Biochemist: A phenylalanine on a helix of our target, the gammaproteobacterial sulfur acceptor protein CsdE, sits among aromatic side chains from a nanobody binder.

The target sequence is: MTELNRNAIQAQLKACTSKEATFKELVSLSKQLERLTDAEKIEENKVKGCESAVWLIERQENGVCSFKADSDAKLMRGVLMVILSLANGHSKAELQATDLAAELNEFNLSSYLTSSRTNGILGILQQIQT

The starting nanobody is: QLQLQESGPGLVKPSETLSLTCTVSGGSVSSDFYGWGWIRQPPGKGLEWIGHIYAFGIPYYNPSLENRVTISVDTSKNQFSLKLSSVTAADTAVYYCARVLDVVDYYVTVDVRGQGTLVTVSS

Predicted complex (target, then binder):
Amino acid sequence: MTELNRNAIQAQLKACTSKEATFKELVSLSKQLERLTDAEKIEENKVKGCESAVWLIERQENGVCSFKADSDAKLMRGVLMVILSLANGHSKAELQATDLAAELNEFNLSSYLTSSRTNGILGILQQIQT
Amino acid sequence: QLQLQESGPGLVKPSETLSLTCTVSGGSVSSDFYGWGWIRQPPGKGLEWIGHIYAFGIPYYNPSLENRVTISVDTSKNQFSLKLSSVTAADTAVYYCARVLDVVDYYVTVDVRGQGTLVTVSS
Repeated sequence: MTELNRNAIQAQLKACTSKEATFKELVSLSKQLERLTDAEKIEENKVKGCESAVWLIERQENGVCSFKADSDAKLMRGVLMVILSLANGHSKAELQATDLAAELNEFNLSSYLTSSRTNGILGILQQIQT
Repeated sequence: QLQLQESGPGLVKPSETLSLTCTVSGGSVSSDFYGWGWIRQPPGKGLEWIGHIYAFGIPYYNPSLENRVTISVDTSKNQFSLKLSSVTAADTAVYYCARVLDVVDYYVTVDVRGQGTLVTVSS
């Protein structure tokens, strides 16, 4: 199981100086995502409004959220690693108090996510905070 | 349902440029997370990945073809295209457009593919 390290992921993405470098980093991150089983990829777990197929599962233990996510699209899996690094290990109250979209902008992805209206990233963040 | 449909000439003369268009319906080529690509099957042979492009403009081409291939996206028409220059009889094949999920070591995984269109290179 790959440990999610927000600071390391952020540093790696901020070092990218081209769209191709960012693409390569997202591909590398996608390989680290723990994939969901077919039993977990059911309609109840599917994030609504995403053009890519995206699944999100939440567990809570002792008031701390732990999310798992998957997508059929490789680049979305890379973005999901970033999102999970932001969300995992926090209480729901902490997540609700955080502007997760602003936090995501700190990862040097905004120029590559300018079409976020078509991929449902905001929907994923909103579901995490619900 | 996402559907892909190839269009273009079925006959191309040697040394000219093969040009095909894929029209996408039931979805958008503007997705940053899918590749939009072309594969072909020459007579009596297996499928060969030609290349694909992401909406943010990064193309990936089969090294055996990269000097002759251009793939582009037209978001206003919800289409993407293939141009293959300097064709020979070896380029005769059924050409398919496809939505690309993943590429590993030049093996492409697709989830939606067009019906295919035969292109013959002949005098």

How do they meet?

Structural biologist: Every structure and binding effect here is computed rather than measured. Numbering each chain sequentially, that ring is target Phe23, met by the binder's CDR2 loop. CDR1 reaches a hydrophobic patch at target Leu75, Met76 and Val79, while CDR3 lies against target Asp72, Lys74 and Arg77. Each step builds on the best design so far, the incumbent.

Biochemist: Can I order Ser28Ile + Leu101Trp without worrying about losing binding?

Structural biologist: No, predicted binding drops sharply. In CDR1, Ser28 has no stable contact, while Leu101 in CDR3 rests against target Asp72. The variant cannot be placed reliably. Tryptophan may be too bulky, but the edits aren't separated.

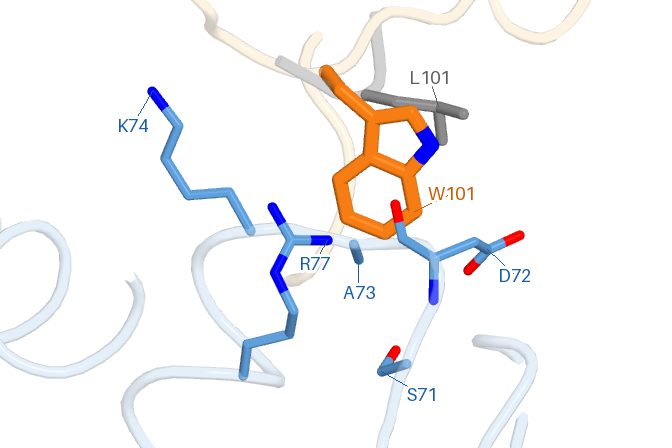
Leu101Trp overlaid on the earlier pose near target Asp72, Ala73 and Lys74, with the old side chain gray, the new orange and target residues blue. Only one of the repeated predictions is pictured each time, with dashes for its possible hydrogen bonds; the text goes by what most predictions agree on, which may be fewer bonds.

Biochemist: Characterise the binding outcome of Asp32Gly.

Structural biologist: Severely impaired, by prediction. Asp32 in CDR1 only grazes target Leu75 and Tyr112, and the variant's placement is uncertain, so contacts explain little. Glycine might loosen the loop.

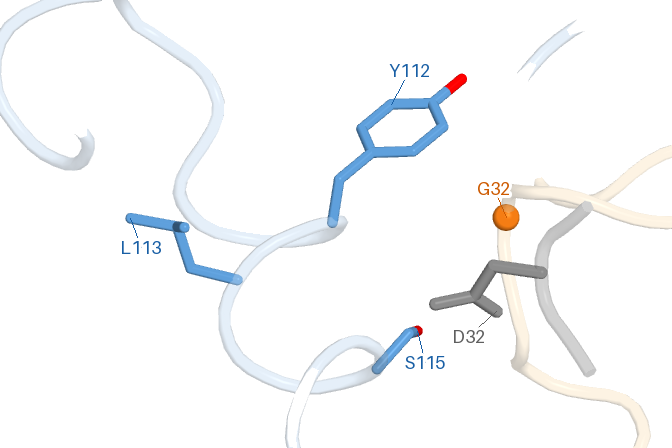
Asp32Gly near target Tyr112, Leu113 and Ser115.

Biochemist: Is the Phe33Val + Tyr34Ser variant a stronger binder?

Structural biologist: No, it's predicted to be weaker. In CDR1, Phe33 covers the hydrophobic patch and Tyr34 meets target Ser52 and Ala73. No dependable pose emerges, but shrinking both side chains plausibly sacrifices packing.

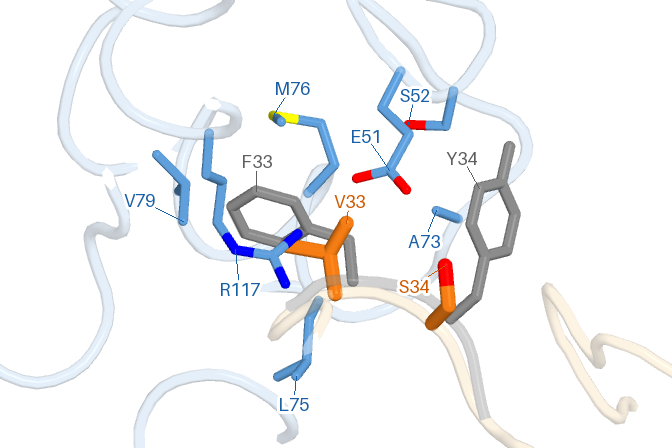
Phe33Val + Tyr34Ser with target Ser52, Ala73, Leu75, Met76 and Val79.

Biochemist: Tyr54Leu: keep or toss, binding-wise?

Structural biologist: Toss; modelled binding worsens greatly. Tyr54 in CDR2 lies against target Phe23 and Leu75. Where leucine would settle is unclear, but hydrophobicity alone may not replace an aromatic ring.

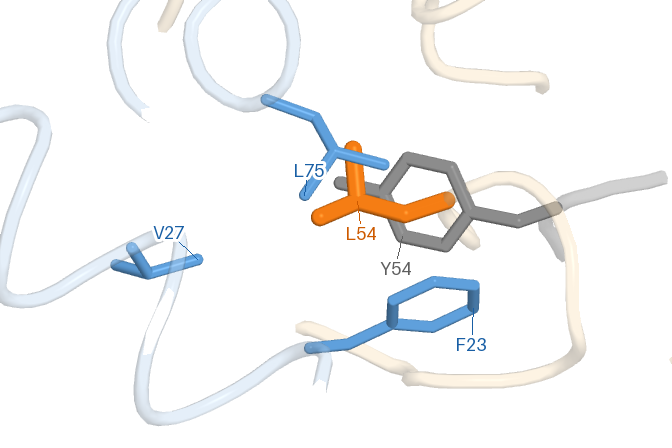
Tyr54Leu beside target Phe23, Val27 and Leu75.

Biochemist: Can I order Phe56Trp without losing binding?

Structural biologist: No, binding is expected to drop. Phe56 in CDR2 also contacts target Phe23 and Leu75. The larger ring may fit poorly, though there is no trustworthy pose to confirm that.

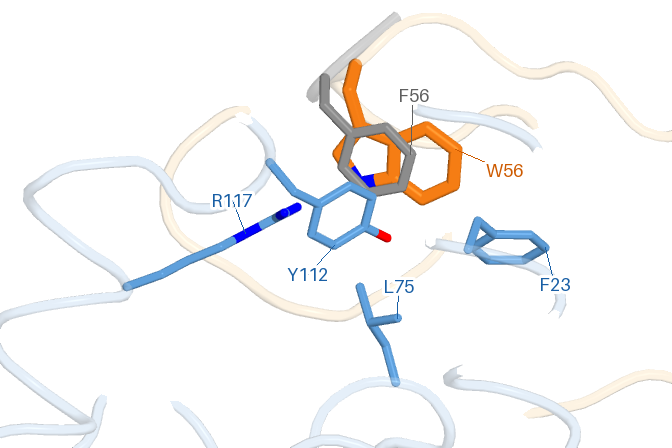
Phe56Trp with target Phe23, Leu75 and Tyr112.

Biochemist: How would you characterise Leu101Ser?

Structural biologist: Predicted binding is heavily impaired. The variant has no clear placement, but small, polar serine probably cannot supply the surface that leucine lays against target Asp72.

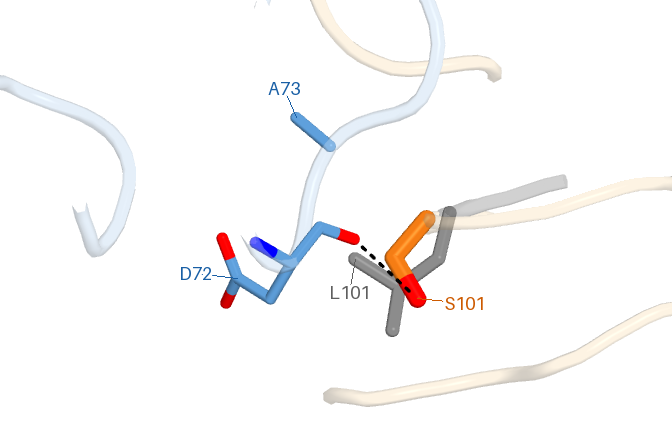
Leu101Ser beside target Asp72 and Ala73.

Biochemist: Does Tyr54Ile + Val103Glu bind more strongly?

Structural biologist: No, it's computed to be far weaker, so the start remains the incumbent. The binder loses a ring beside target Phe23 and gains a charge where Val103 in CDR3 skims target Lys74. With the pose uncertain, I can't assume a salt bridge or divide the blame.

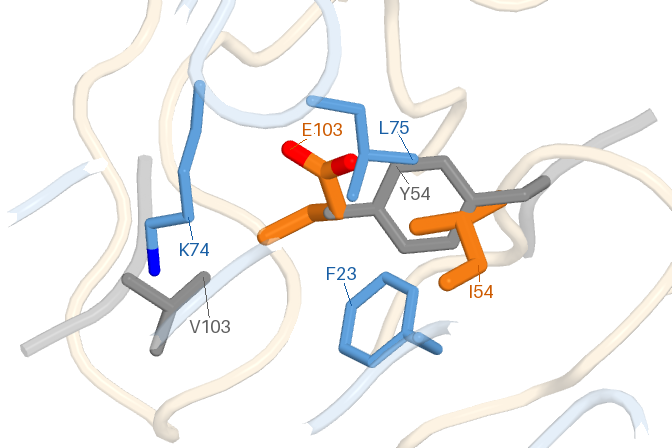
Tyr54Ile + Val103Glu overlaid on the earlier pose, with target Phe23, Lys74 and Leu75.

Biochemist: Ser31Asn + Asp32Leu: keep or toss?

Structural biologist: Keep; predicted binding improves greatly, making this the incumbent. Asn31, like serine, makes only glancing contacts, but Leu32 settles against target Ser111 and Tyr112, where aspartate hardly engaged. The binder shifts, bringing Phe33 onto target Tyr112 and Arg99 into a salt bridge with target Glu51. Leucine probably suits the tyrosine ring better than a carboxylate does, though either edit could contribute.

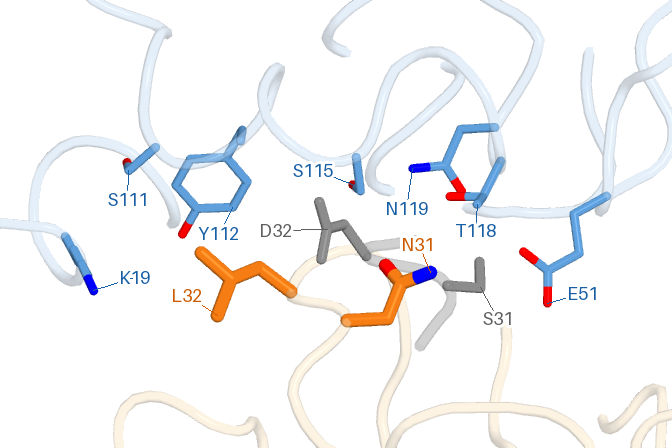
Ser31Asn + Asp32Leu with target Glu51, Ser111, Tyr112 and Ser115.

Biochemist: Can I order Phe33Met without worrying about binding?

Structural biologist: Yes, binding is expected to improve greatly, and the edit joins the incumbent. Methionine retains target Leu75, Met76, Val79 and Tyr112 while giving up Asn119 and Ile121, and binder Leu32 gains target Lys19. A flexible hydrophobic chain may follow this patch better than a rigid ring.

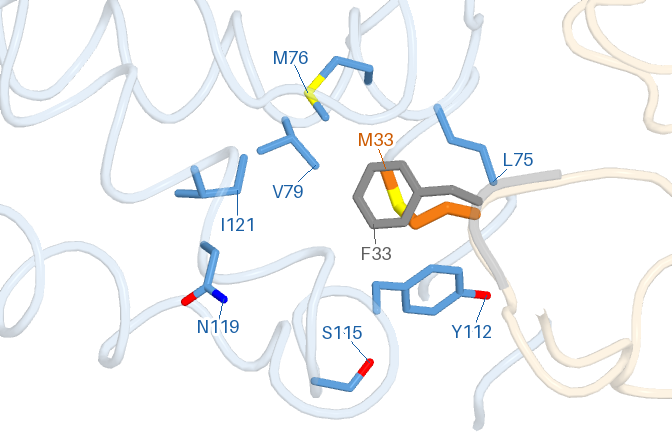
Phe33Met among target Leu75, Met76, Val79 and Tyr112.

Biochemist: Characterise the outcome of Asn31Trp.

Structural biologist: Greatly impaired binding, as modelled. Tryptophan presses on target Glu51, which asparagine only brushed. Binder Tyr54 and Ile58 gain contacts, but Leu32 loses target Lys19, and Phe56 loses target Glu20 and Phe23. The added bulk in CDR1 may tilt the binder unfavorably.

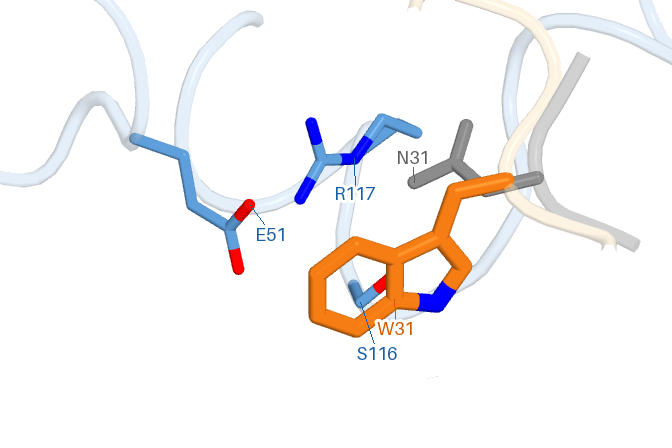
Asn31Trp near target Glu51, Ser116 and Arg117.

Biochemist: Is Tyr54Glu a stronger binder?

Structural biologist: No, it's predicted to be much weaker. Glutamate still touches target Phe23 and adds a salt bridge to target Lys74. Binder Ile58 also reaches Phe23, while Leu32 loses target Lys19. As with leucine and isoleucine here, the missing aromatic ring may be the cost.

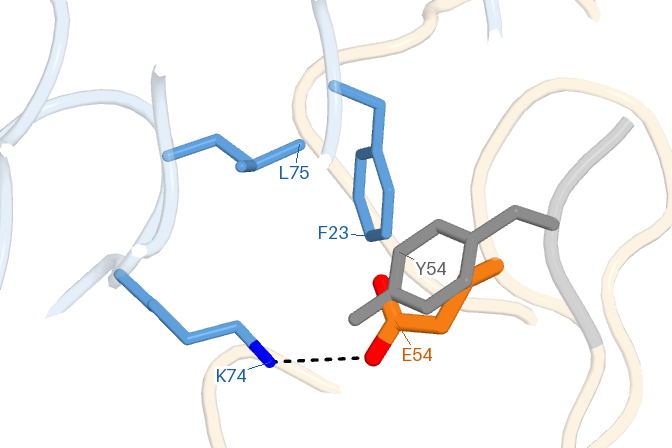
Tyr54Glu with target Phe23, Lys74 and Leu75.

Biochemist: Keep or toss Met33Val?

Structural biologist: Toss; computed binding falls steeply. Valine holds target Met76 and reaches Asn119 but abandons Leu75, Val79 and Tyr112, so it seems too short to span the patch. Binder Phe56 also loses target Glu20, and a new hydrogen bond from Tyr34 to the backbone of target Ser52 doesn't compensate.

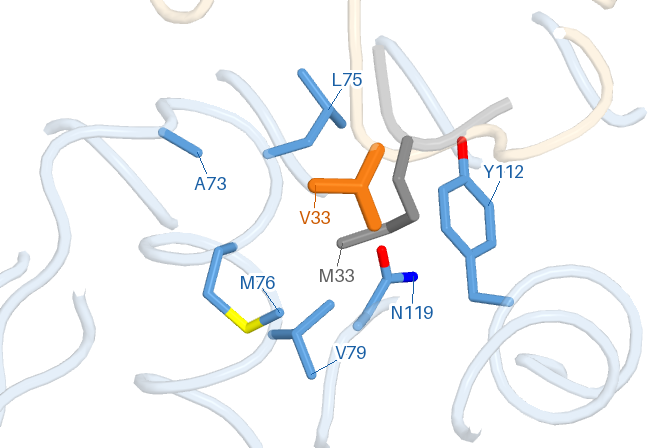
Met33Val among target Leu75, Met76, Val79, Tyr112 and Asn119.

Biochemist: Can I order Leu32Val + Ile58Lys without sacrificing binding?

Structural biologist: No, a large drop is predicted. Val32 keeps target Tyr112 but misses Lys19 and Ser111. In CDR2, Lys58 merely grazes target Glu20, which isoleucine leaned on, and forms no salt bridge. Lost packing at either position could be responsible.

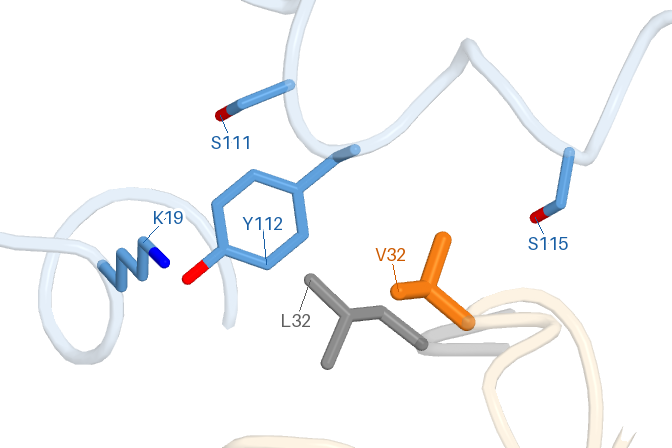
Leu32Val near target Lys19, Ser111 and Tyr112.

Biochemist: Characterise binding for Leu101Tyr + Asp102Glu.

Structural biologist: Impaired, in the prediction. Tyr101 still meets target Asp72 and Ala73, but the backbone hydrogen bond with target Lys74 moves from binder position 101 to 102. Glu102 keeps aspartate's salt bridge to Lys74 and loses the one to target Arg77, while binder Arg99 loses its packing against target Glu51. Despite new hydrogen bonds elsewhere, the larger pair may seat CDR3 less well.

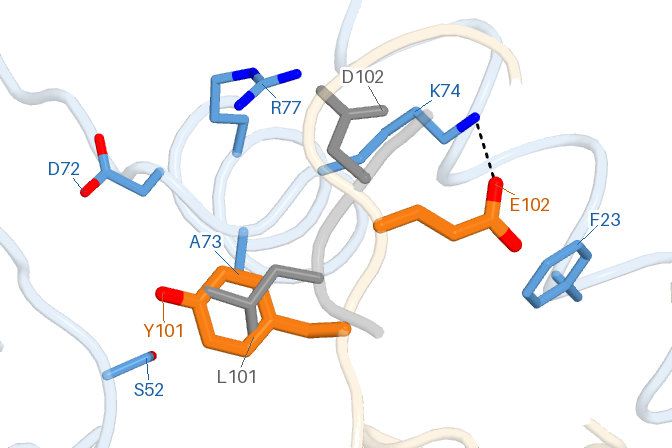
Leu101Tyr + Asp102Glu with target Asp72, Ala73, Lys74 and Arg77.

Biochemist: Is the Phe56Val variant a stronger binder?

Structural biologist: Yes, predicted stronger, and it becomes the incumbent. Valine preserves the contacts with target Lys19, Glu20 and Phe23. Binder Tyr54 gains target Leu75, and Ile58 gains target Phe23 and Lys24, although Asp102 loses its salt bridge to target Lys74. A smaller side chain may let CDR2 sit closer.

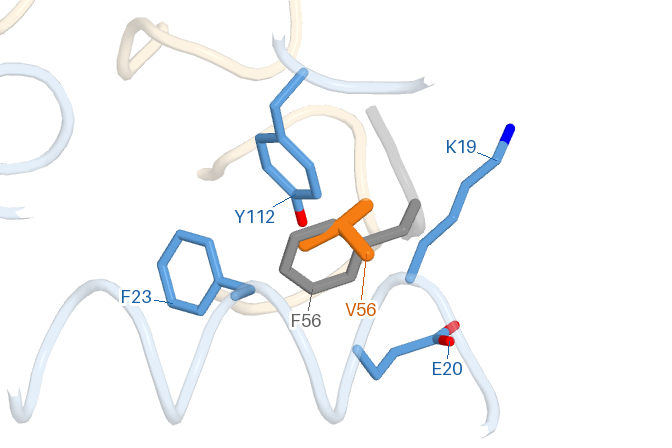
Phe56Val beside target Lys19, Glu20 and Phe23.

Biochemist: Arg99Asn + Asp102Ser: keep or toss?

Structural biologist: Toss; modelled binding worsens. These CDR3 edits remove the salt bridges to target Glu51 and Arg77. Asn99 has no lasting contact, and Ser102 only skims the surface. Binder Tyr34 trades packing on Glu51 for a hydrogen bond. The lost charge pairs probably matter, though their shares are unknown.

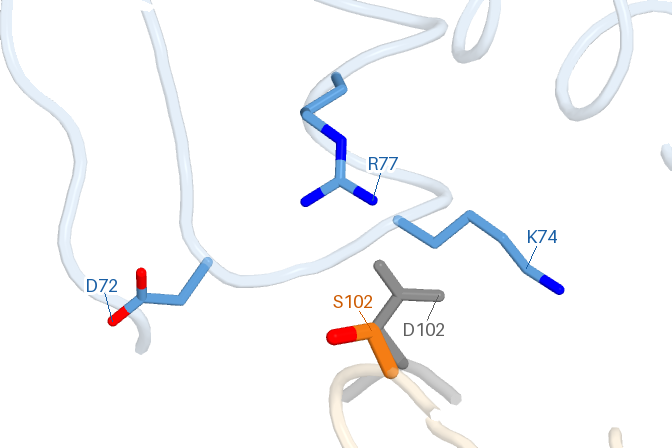
Asp102Ser near target Asp72, Lys74 and Arg77.

Biochemist: Which design ranks highest overall?

Structural biologist: The one carrying Ser31Asn + Asp32Leu + Phe33Met + Phe56Val, which has a confidently modelled interface and is predicted to bind far better than the start.

Its sequence is: QLQLQESGPGLVKPSETLSLTCTVSGGSVSNLMYGWGWIRQPPGKGLEWIGHIYAVGIPYYNPSLENRVTISVDTSKNQFSLKLSSVTAADTAVYYCARVLDVVDYYVTVDVRGQGTLVTVSS

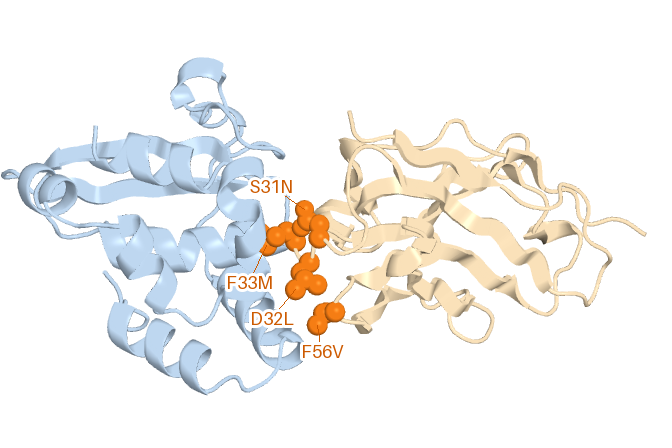
The whole final complex, with the target pale blue, the binder pale orange and side chains that differ from the start as orange spheres.

Biochemist: So what does this target want from a binder?

Structural biologist: In CDR1, the predictions favor hydrophobic side chains with reach: leucine at 32 against target Ser111 and Tyr112, and methionine at 33 across target Leu75, Met76 and Val79, with Tyr34 hydrogen bonding to target Ser52. Around target Phe23, they favor aromatic Tyr54 and compact Val56, supported by Ile58 and Tyr60. In CDR3, they favor Leu101 against target Asp72 and Ala73 and, judging from paired edits, Arg99 and Asp102 opposite target Glu51 and Arg77.

They argue against tryptophan at binder positions 31 or 56, short side chains at 32, 33 or 101, and trading the ring at 54 for a charge, even one that forms a salt bridge.